# Designing a minibinder for an alcohol dehydrogenase-like domain

The target is an alcohol dehydrogenase-like N-terminal domain-containing protein from Entotheonella.

Target sequence: MALLALPEVMSAVRLHGPHDLRVEQVPTPGLPGPGQVLIRVAVTGICGSDLHTYKDARIGEVLVQQPLILGHEFGGVVEGAGPDAYDGHDQPLQPETRVAVDPAQPCHRCPMCEQGHPNLCRRLHFCGNYPDGGSLCQWMIMPARSCFPVPDSFSDDDVALLGTFGSGLTYP

Starting binder: QPVTIEFPEDFTDDSDAAQLVFDGGELKDLDFSNGSSIVFTFDDKNRPIKVETYDGDTLVKTNTYEYDQ

Predicted complex (target, then binder):
């Protein structure tokens, strides 16, 4: 099996304004840092919140002021792992592992996170929620803690849904 | 010359889903649960040259793109 080097640019679907979705080339992410993994996206689901963002170019009270990659329900394969990459079950996460991914990215360092309330994280990032880029692209850097290995028997459809439902975390 | 796509106008239910499908790491299509889809064709430099929109099995829109180079 040949391991391909990543291209300098990748395809992404970005929102530029209301109803203005474009397929364009953007820089490929760099190497994953500590506690991070590089994921080759295999499947992205799109739901009503992505549709609302597409129609309004707005998330709640926040206007989308720069091009935004949409999508937050996704899974894929770990392309590379940074140092100390541990999955959502605190197990080592290695390259070639197939994962479902939780789009919520709590910082795990603020008082809310340290007290076991990551859903109240003061520095929460969420894929596809401006200004955080989403999963309608070929590669993503994600915290390894957001990744949950899945059995080979799961379809890509199953994997796309698991990340959102399996985490139990929903952020408005 | 931007390459644009549109979500279907009748894709309005929060229970509806779409899936972006990849083949060999390349973006291939976006399949909506209501039966609509958007199919991409790329050149050998990974640039989109054709975007086809389907309603079920019916092709409803085709856009083609050319690049200098």
């Amino acid at each position: 099996m040949a391991l391909l080097a990543l291209p300098e640019v990748m395809s992404a679907v970005r929102l530029h304004g209301p109803h203005d979705l474009r397929v364009e080339q953007v820089p490929t992410p760099g190497l994953p840092g500590p506690g991070q993994v590089l994921i080759r996206v295999a499947v992205t689901g799109i739901c009503g919140s992505d549709l609302h963002t597409y129609k309004d170019a707005r998330i709640g009270e926040v206007l989308v002021q720069q091009p935004l990659i949409l999508g937050h329900e996704f899974g894929g394969v770990v392309e590379g792992a940074g140092p100390d990459a541990y999955d959502g079950h605190d197990q080592p996460l290695q390259p070639e592992t197939r994962v479902a991914v939780d789009p919520a990215q709590p910082c795990h360092r603020c008082p809310m996170c340290e007290q076991g309330h990551p859903n109240l994280c003061r520095r929460l990032h969420f894929c596809g929620n401006y200004p955080d880029g989403g999963s309608l692209c070929q590669w993503m850097i994600m915290p390894a803690r957001s990744c949950f290995p899945v059995p080979d028997s799961f379809s890509d459809d199953d994997v796309a849904l698991l990340g959102t439902f399996g985490s139990g975390l929903t952020y408005p | 010359q931007p390459v644009t796509i549109e979500f279907p106008e009748d894709f309005t239910d929060d229970s509806d889903a779409a899936q972006l499908v990849f083949d060999g790491g390349e973006l291939k299509d976006l399949d909506f649960s209501n039966g609509s889809s958007i199919v991409f064709t790329f050149d050998d430099k990974n640039r989109p040259i054709k975007v086809e929109t389907y309603d079920g099995d019916t092709l409803v829109k085709t856009n083609t793109y050319e690049y200098d180079q």

All structures and binding changes here come from a computer model assessing predicted interfaces, not from measurements.

## The N-terminal loop and first strand

The first step mutates the binder from P to M at position 2, where the loop proline rests against target R22. Computed binding stays about level. Methionine touches the same arginine, so this contact seems not to need the ring. The starting design remains the reference, the best so far, against which each step is compared.

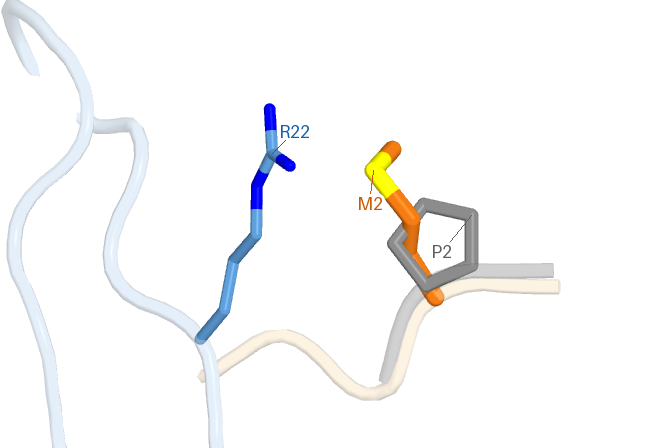
P to M at position 2 beside target R22, with the old side chain gray, the new one orange and target residues blue. These views use one predicted model apiece and draw its polar contacts as dashes; a bond that most other predictions lack is treated as absent in the text.

Next is F to P at position 22, in the first strand, where phenylalanine lies against target V41, A42, C137 and Q138. The modelled interaction gets much weaker, and no reliable pose emerges. Proline lacks a backbone NH and fits strands poorly, so it probably disrupts pairing with the target.

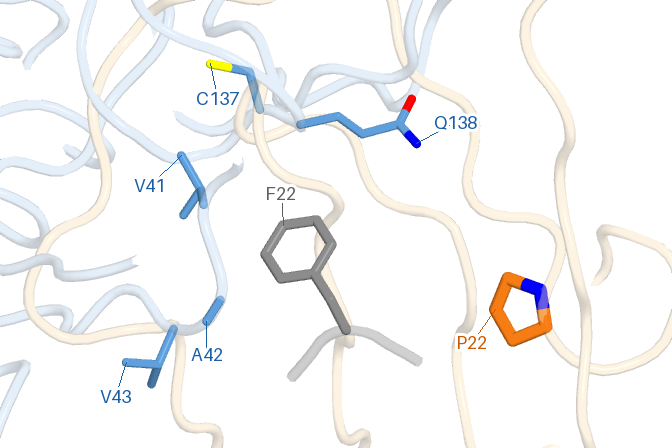
F to P at position 22, overlaid on the earlier pose, near target V41, A42 and C137.

With E to V at position 6, the residue replaced is a loop glutamate that only grazes target Y54. The prediction hardly moves. Valine also just brushes Y54, suggesting a peripheral position, and the mutation is dropped.

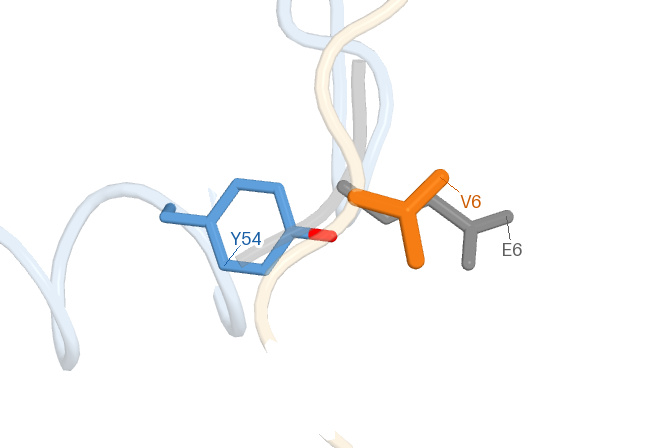
E to V at position 6 beside target Y54.

Binder Q19, in the first strand, touches target V43 and D157 and hydrogen-bonds to the latter. Changing Q to F at position 19 leaves computed binding essentially unchanged. The ring contacts V43, G45 and D157, perhaps offsetting the lost hydrogen bond. Glutamine stays.

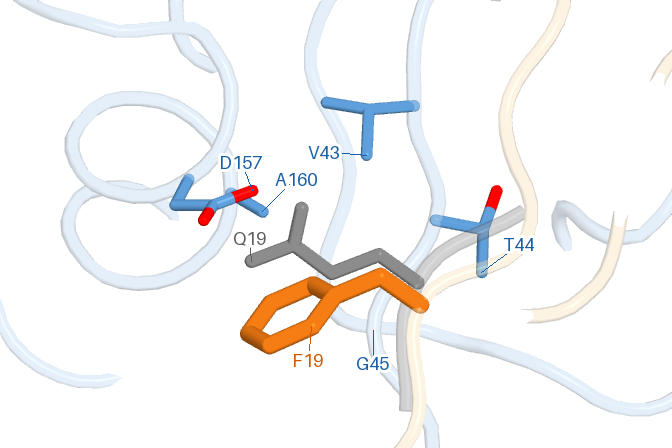
Q to F at position 19 near target V43, G45 and D157.

Then comes F to D at position 7. This loop phenylalanine nestles among target L21, I46, L51 and Y54, with a backbone hydrogen bond to Y54. The calculation strongly disfavors the mutation and finds no convincing pose. A small, charged carboxylate is likely a poor substitute on so hydrophobic a patch.

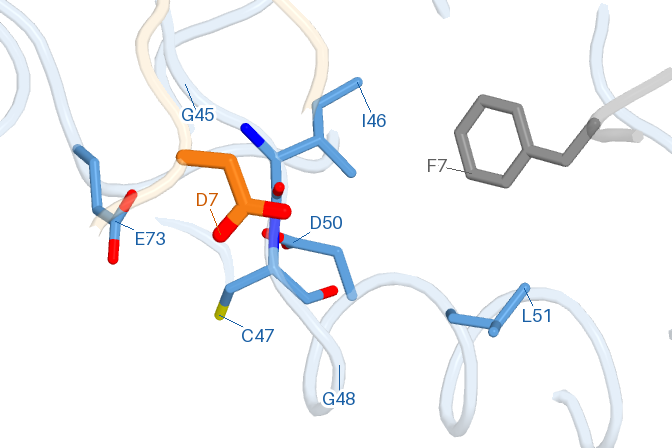
F to D at position 7, overlaid on the earlier pose, near target I46, D50 and L51.

## The first strand and the turn beyond it

The next mutation is A to G at position 18, where alanine touches target I46 and pairs with it backbone to backbone. The modelled interaction gets much stronger. Glycine keeps the pairing, while binder A17 gains a backbone hydrogen bond to I46 and contact with target C47, and binder D14 bonds to the backbone of target G48. Removing the methyl group plausibly lets this stretch settle closer and extend the pairing. G18 joins the reference.

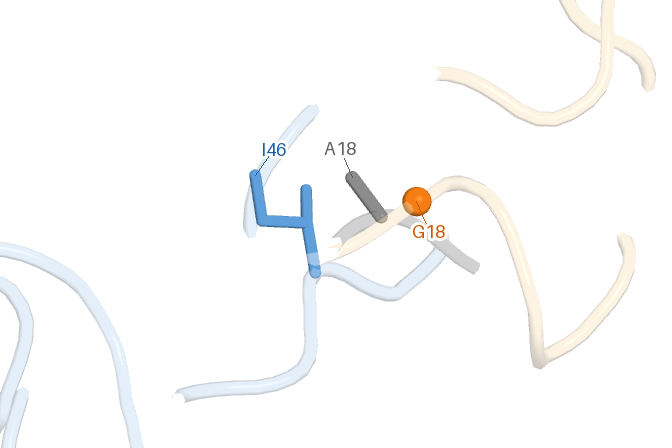
A to G at position 18 beside target I46.

Q to F at position 19 is now tried alongside G18, in a design where the glutamine contacts only target V43. This version comes out behind in the prediction. The ring again reaches V43, G45 and D157, but binder D14 loses its bond to target G48, and binder A17 leaves target C47 and L51. Bulk that was tolerated earlier may disturb the closer fit next door.

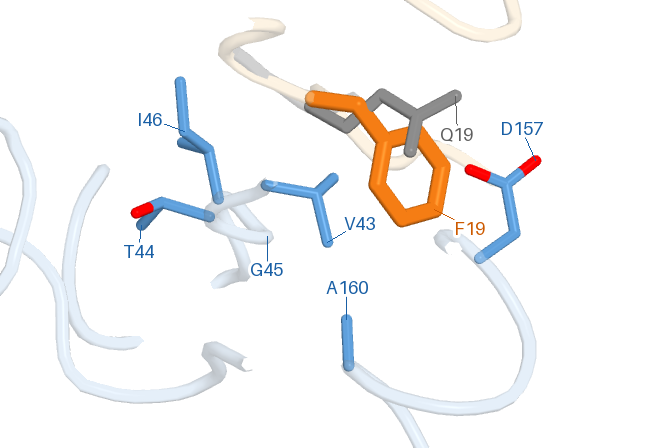
Q to F at position 19 near target V43, G45, I46 and D157.

Beyond the strand, binder G25 makes a backbone hydrogen bond to target Q138. G to Y at position 25 is predicted to destabilize the complex. Tyrosine keeps that bond and adds contacts with target R40 and W139, yet others disappear, including binder L30 against target I46. The turn may need glycine's backbone freedom more than extra surface.

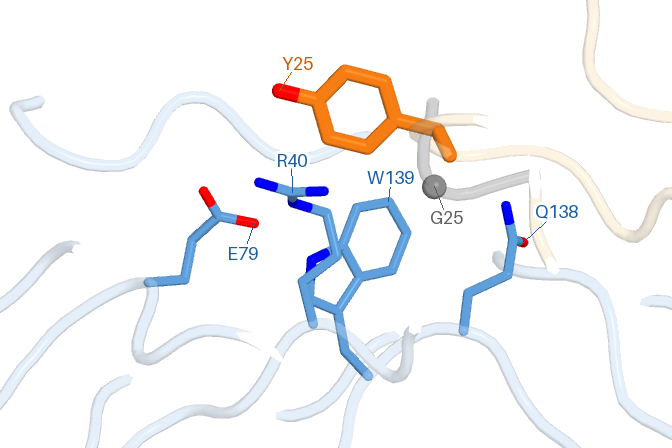
G to Y at position 25 near target R40, Q138 and W139.

For L to F at position 20, the original leucine sits against target L136 while its backbone pairs with T44. Computed binding goes down. Phenylalanine retains both and reaches target V13 and I46, but binder F22, L27 and L30 each lose packing against the target. The larger ring may be displacing its neighbors.

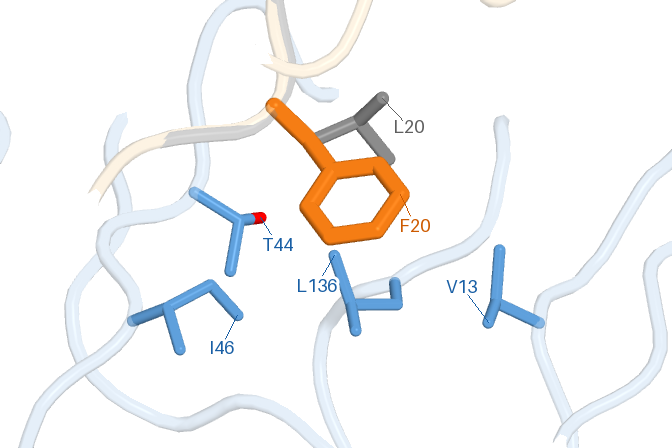
L to F at position 20 among target V13, T44, I46 and L136.

## Side chains facing target V23, L136 and I46

Back in the N-terminal loop, V to I at position 3 replaces a valine that both touches target V23 and pairs with its backbone. The design falls far behind in the prediction. Isoleucine preserves these contacts, so they do not explain the drop. Farther away, binder E9 and D13 pick up target H19 and H52, respectively, while the links to C47 and G48 go, hinting at a shifted fit.

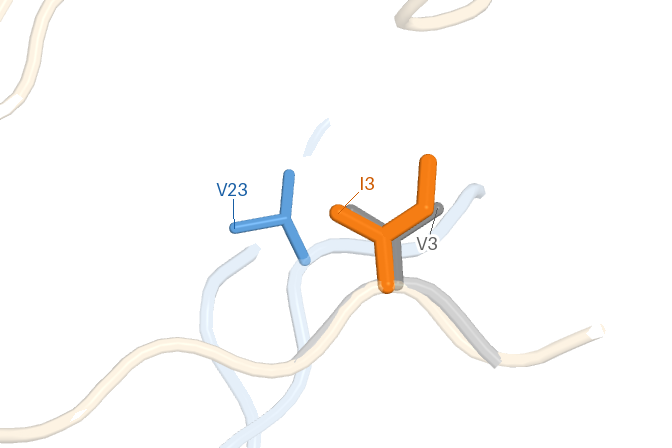
V to I at position 3 beside target V23.

The leucine facing target L136 and paired with T44 changes again, this time L to I at position 20. The mutation is disfavored by the calculation. Isoleucine keeps those interactions and leans on T44 too, but binder F22 loses target V43 and binder L27 loses target S11. Since the two side chains are the same size, shape seems to matter here.

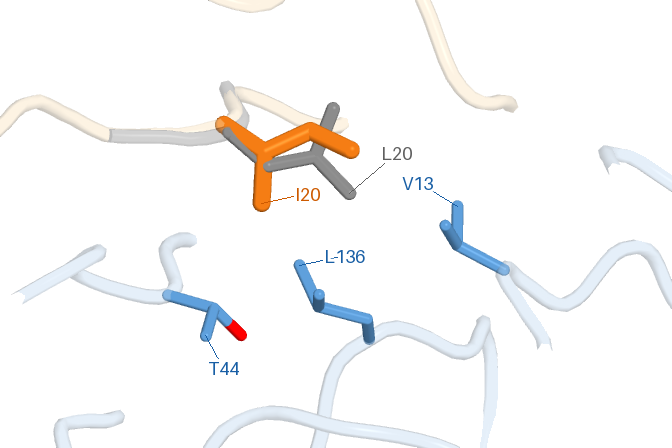
L to I at position 20 near target V13, T44 and L136.

In the second strand, L to A at position 30 shortens a side chain that meets target I46. The modelled interaction gets weaker. Alanine has no persistent contact with the target, and although binder L20 and F32 now touch I46, they apparently cannot replace the leucine's hydrophobic cover.

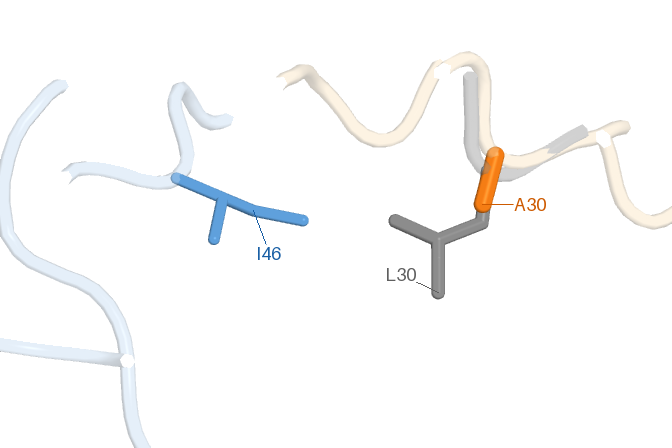
L to A at position 30 beside target I46.

## Around the first and third strands

The following step is F to N at position 22. In the reference, this phenylalanine contacts target V41, A42, V43 and C137, and its backbone pairs with A42. Computed binding goes up. Asparagine keeps the pairing and hydrogen-bonds to the backbone of V41 and C137, while binder L27 gains target A12 and C137, and binder P48 gains target V23. A compact amide probably suits these backbone groups better than a ring, without breaking the strand as proline would. The reference now carries G18 and N22.

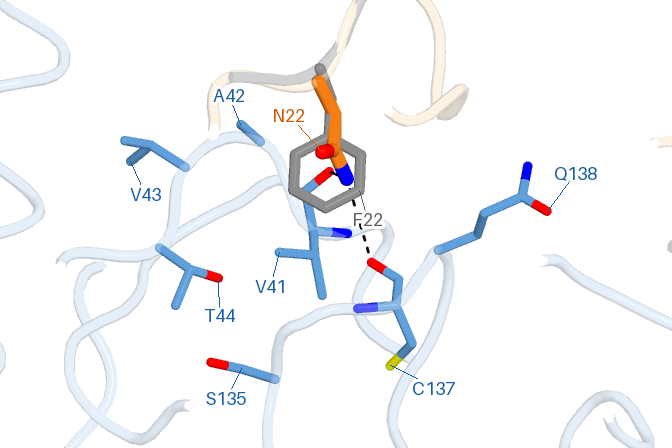
F to N at position 22 near target V41, A42 and C137.

On this background, L to F at position 20 again replaces the leucine that touches target L136 and pairs with T44. The calculation disfavors it heavily. Phenylalanine holds the same contacts, but binder L27 loses target A12, and binder D16 ends up near target E73, another negative charge. As with the earlier mutations here, departing from leucine's shape seems to unsettle the surrounding interface.

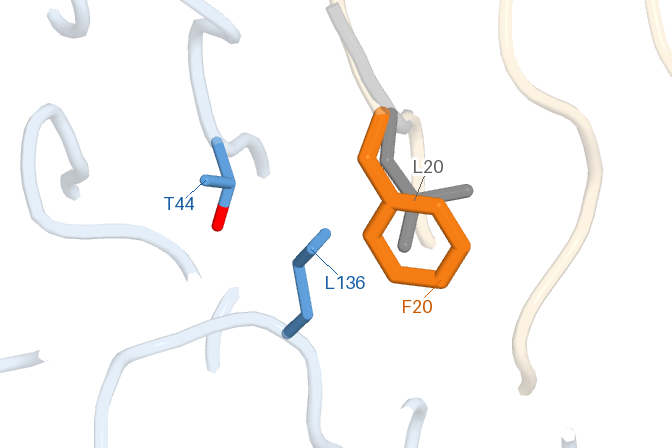
L to F at position 20 beside target T44 and L136.

D to R at position 13 reverses the charge of a loop residue with no lasting target contact. The modelled interaction gets far weaker, with no dependable pose. Contacts offer no explanation, though the aspartate might help shape the loop leading into the first strand.

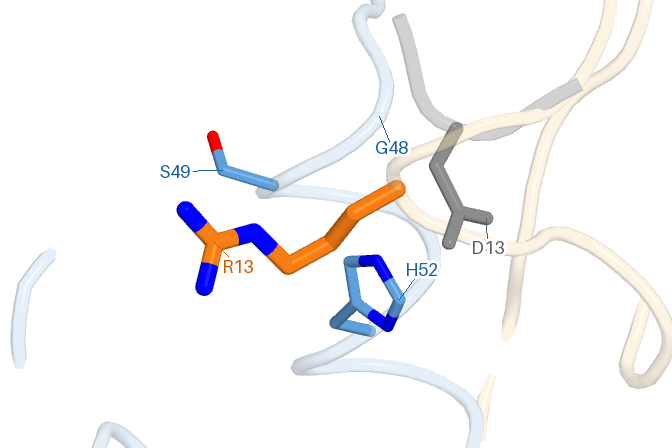
D to R at position 13, overlaid on the earlier pose, near target G48, S49 and H52.

In the third strand, F to I at position 40 replaces a ring lying against target V23. Computed binding drops sharply. Isoleucine still touches V23, and binder I5 and F32 gain target V13 and I46, respectively, so lost contacts do not account for it. The ring may also support the binder's own core.

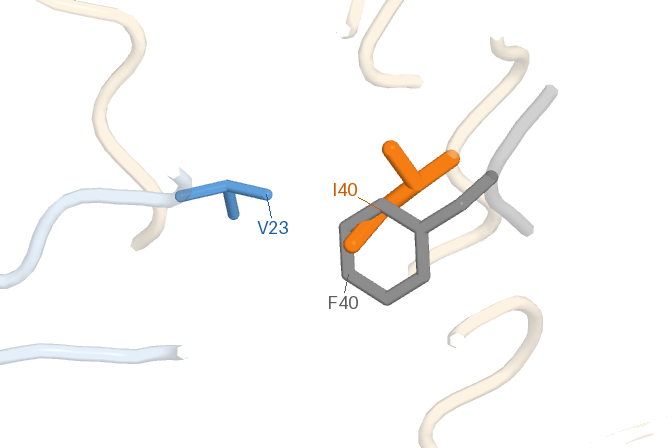
F to I at position 40 beside target V23.

## The whole interface

The best design carries A to G at position 18 and F to N at position 22. It comes out far ahead of the start in the prediction, with a confidently modelled interface.

Final binder: QPVTIEFPEDFTDDSDAGQLVNDGGELKDLDFSNGSSIVFTFDDKNRPIKVETYDGDTLVKTNTYEYDQ

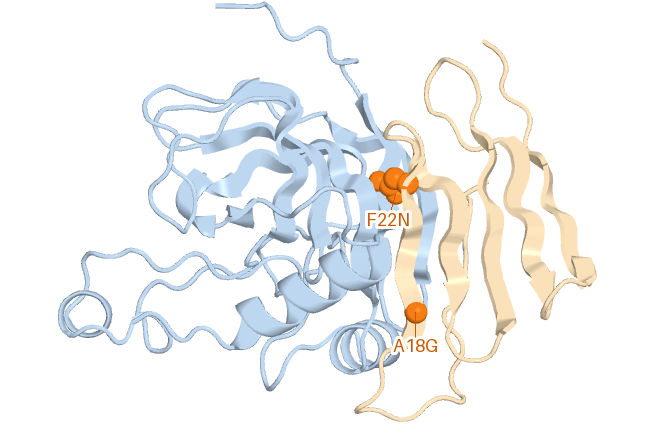
The final complex, with the target pale blue, the binder pale orange and side chains that differ from the start as orange spheres.

The predictions favor a binder that pairs backbone to backbone with this target: binder positions 3 and 5 with target V23 and L21, and positions 17, 18, 20 and 22 with target I46, T44 and A42. Along that first strand they prefer glycine at 18, leucine at 20 and a small hydrogen-bonding side chain, asparagine, at 22.

Hydrophobic side chains complete the modelled interface, with binder F7 on the target's L21, I46, L51 and Y54 patch, L30 on I46, and F40 on V23. The calculation also favors keeping binder V3, D13 and G25, while positions 2 and 6 tolerate the mutations tried. It argues against proline at 22, aspartate at 7, smaller side chains at 30 or 40, and aromatic bulk at 20, at 25, or at 19 once G18 is present.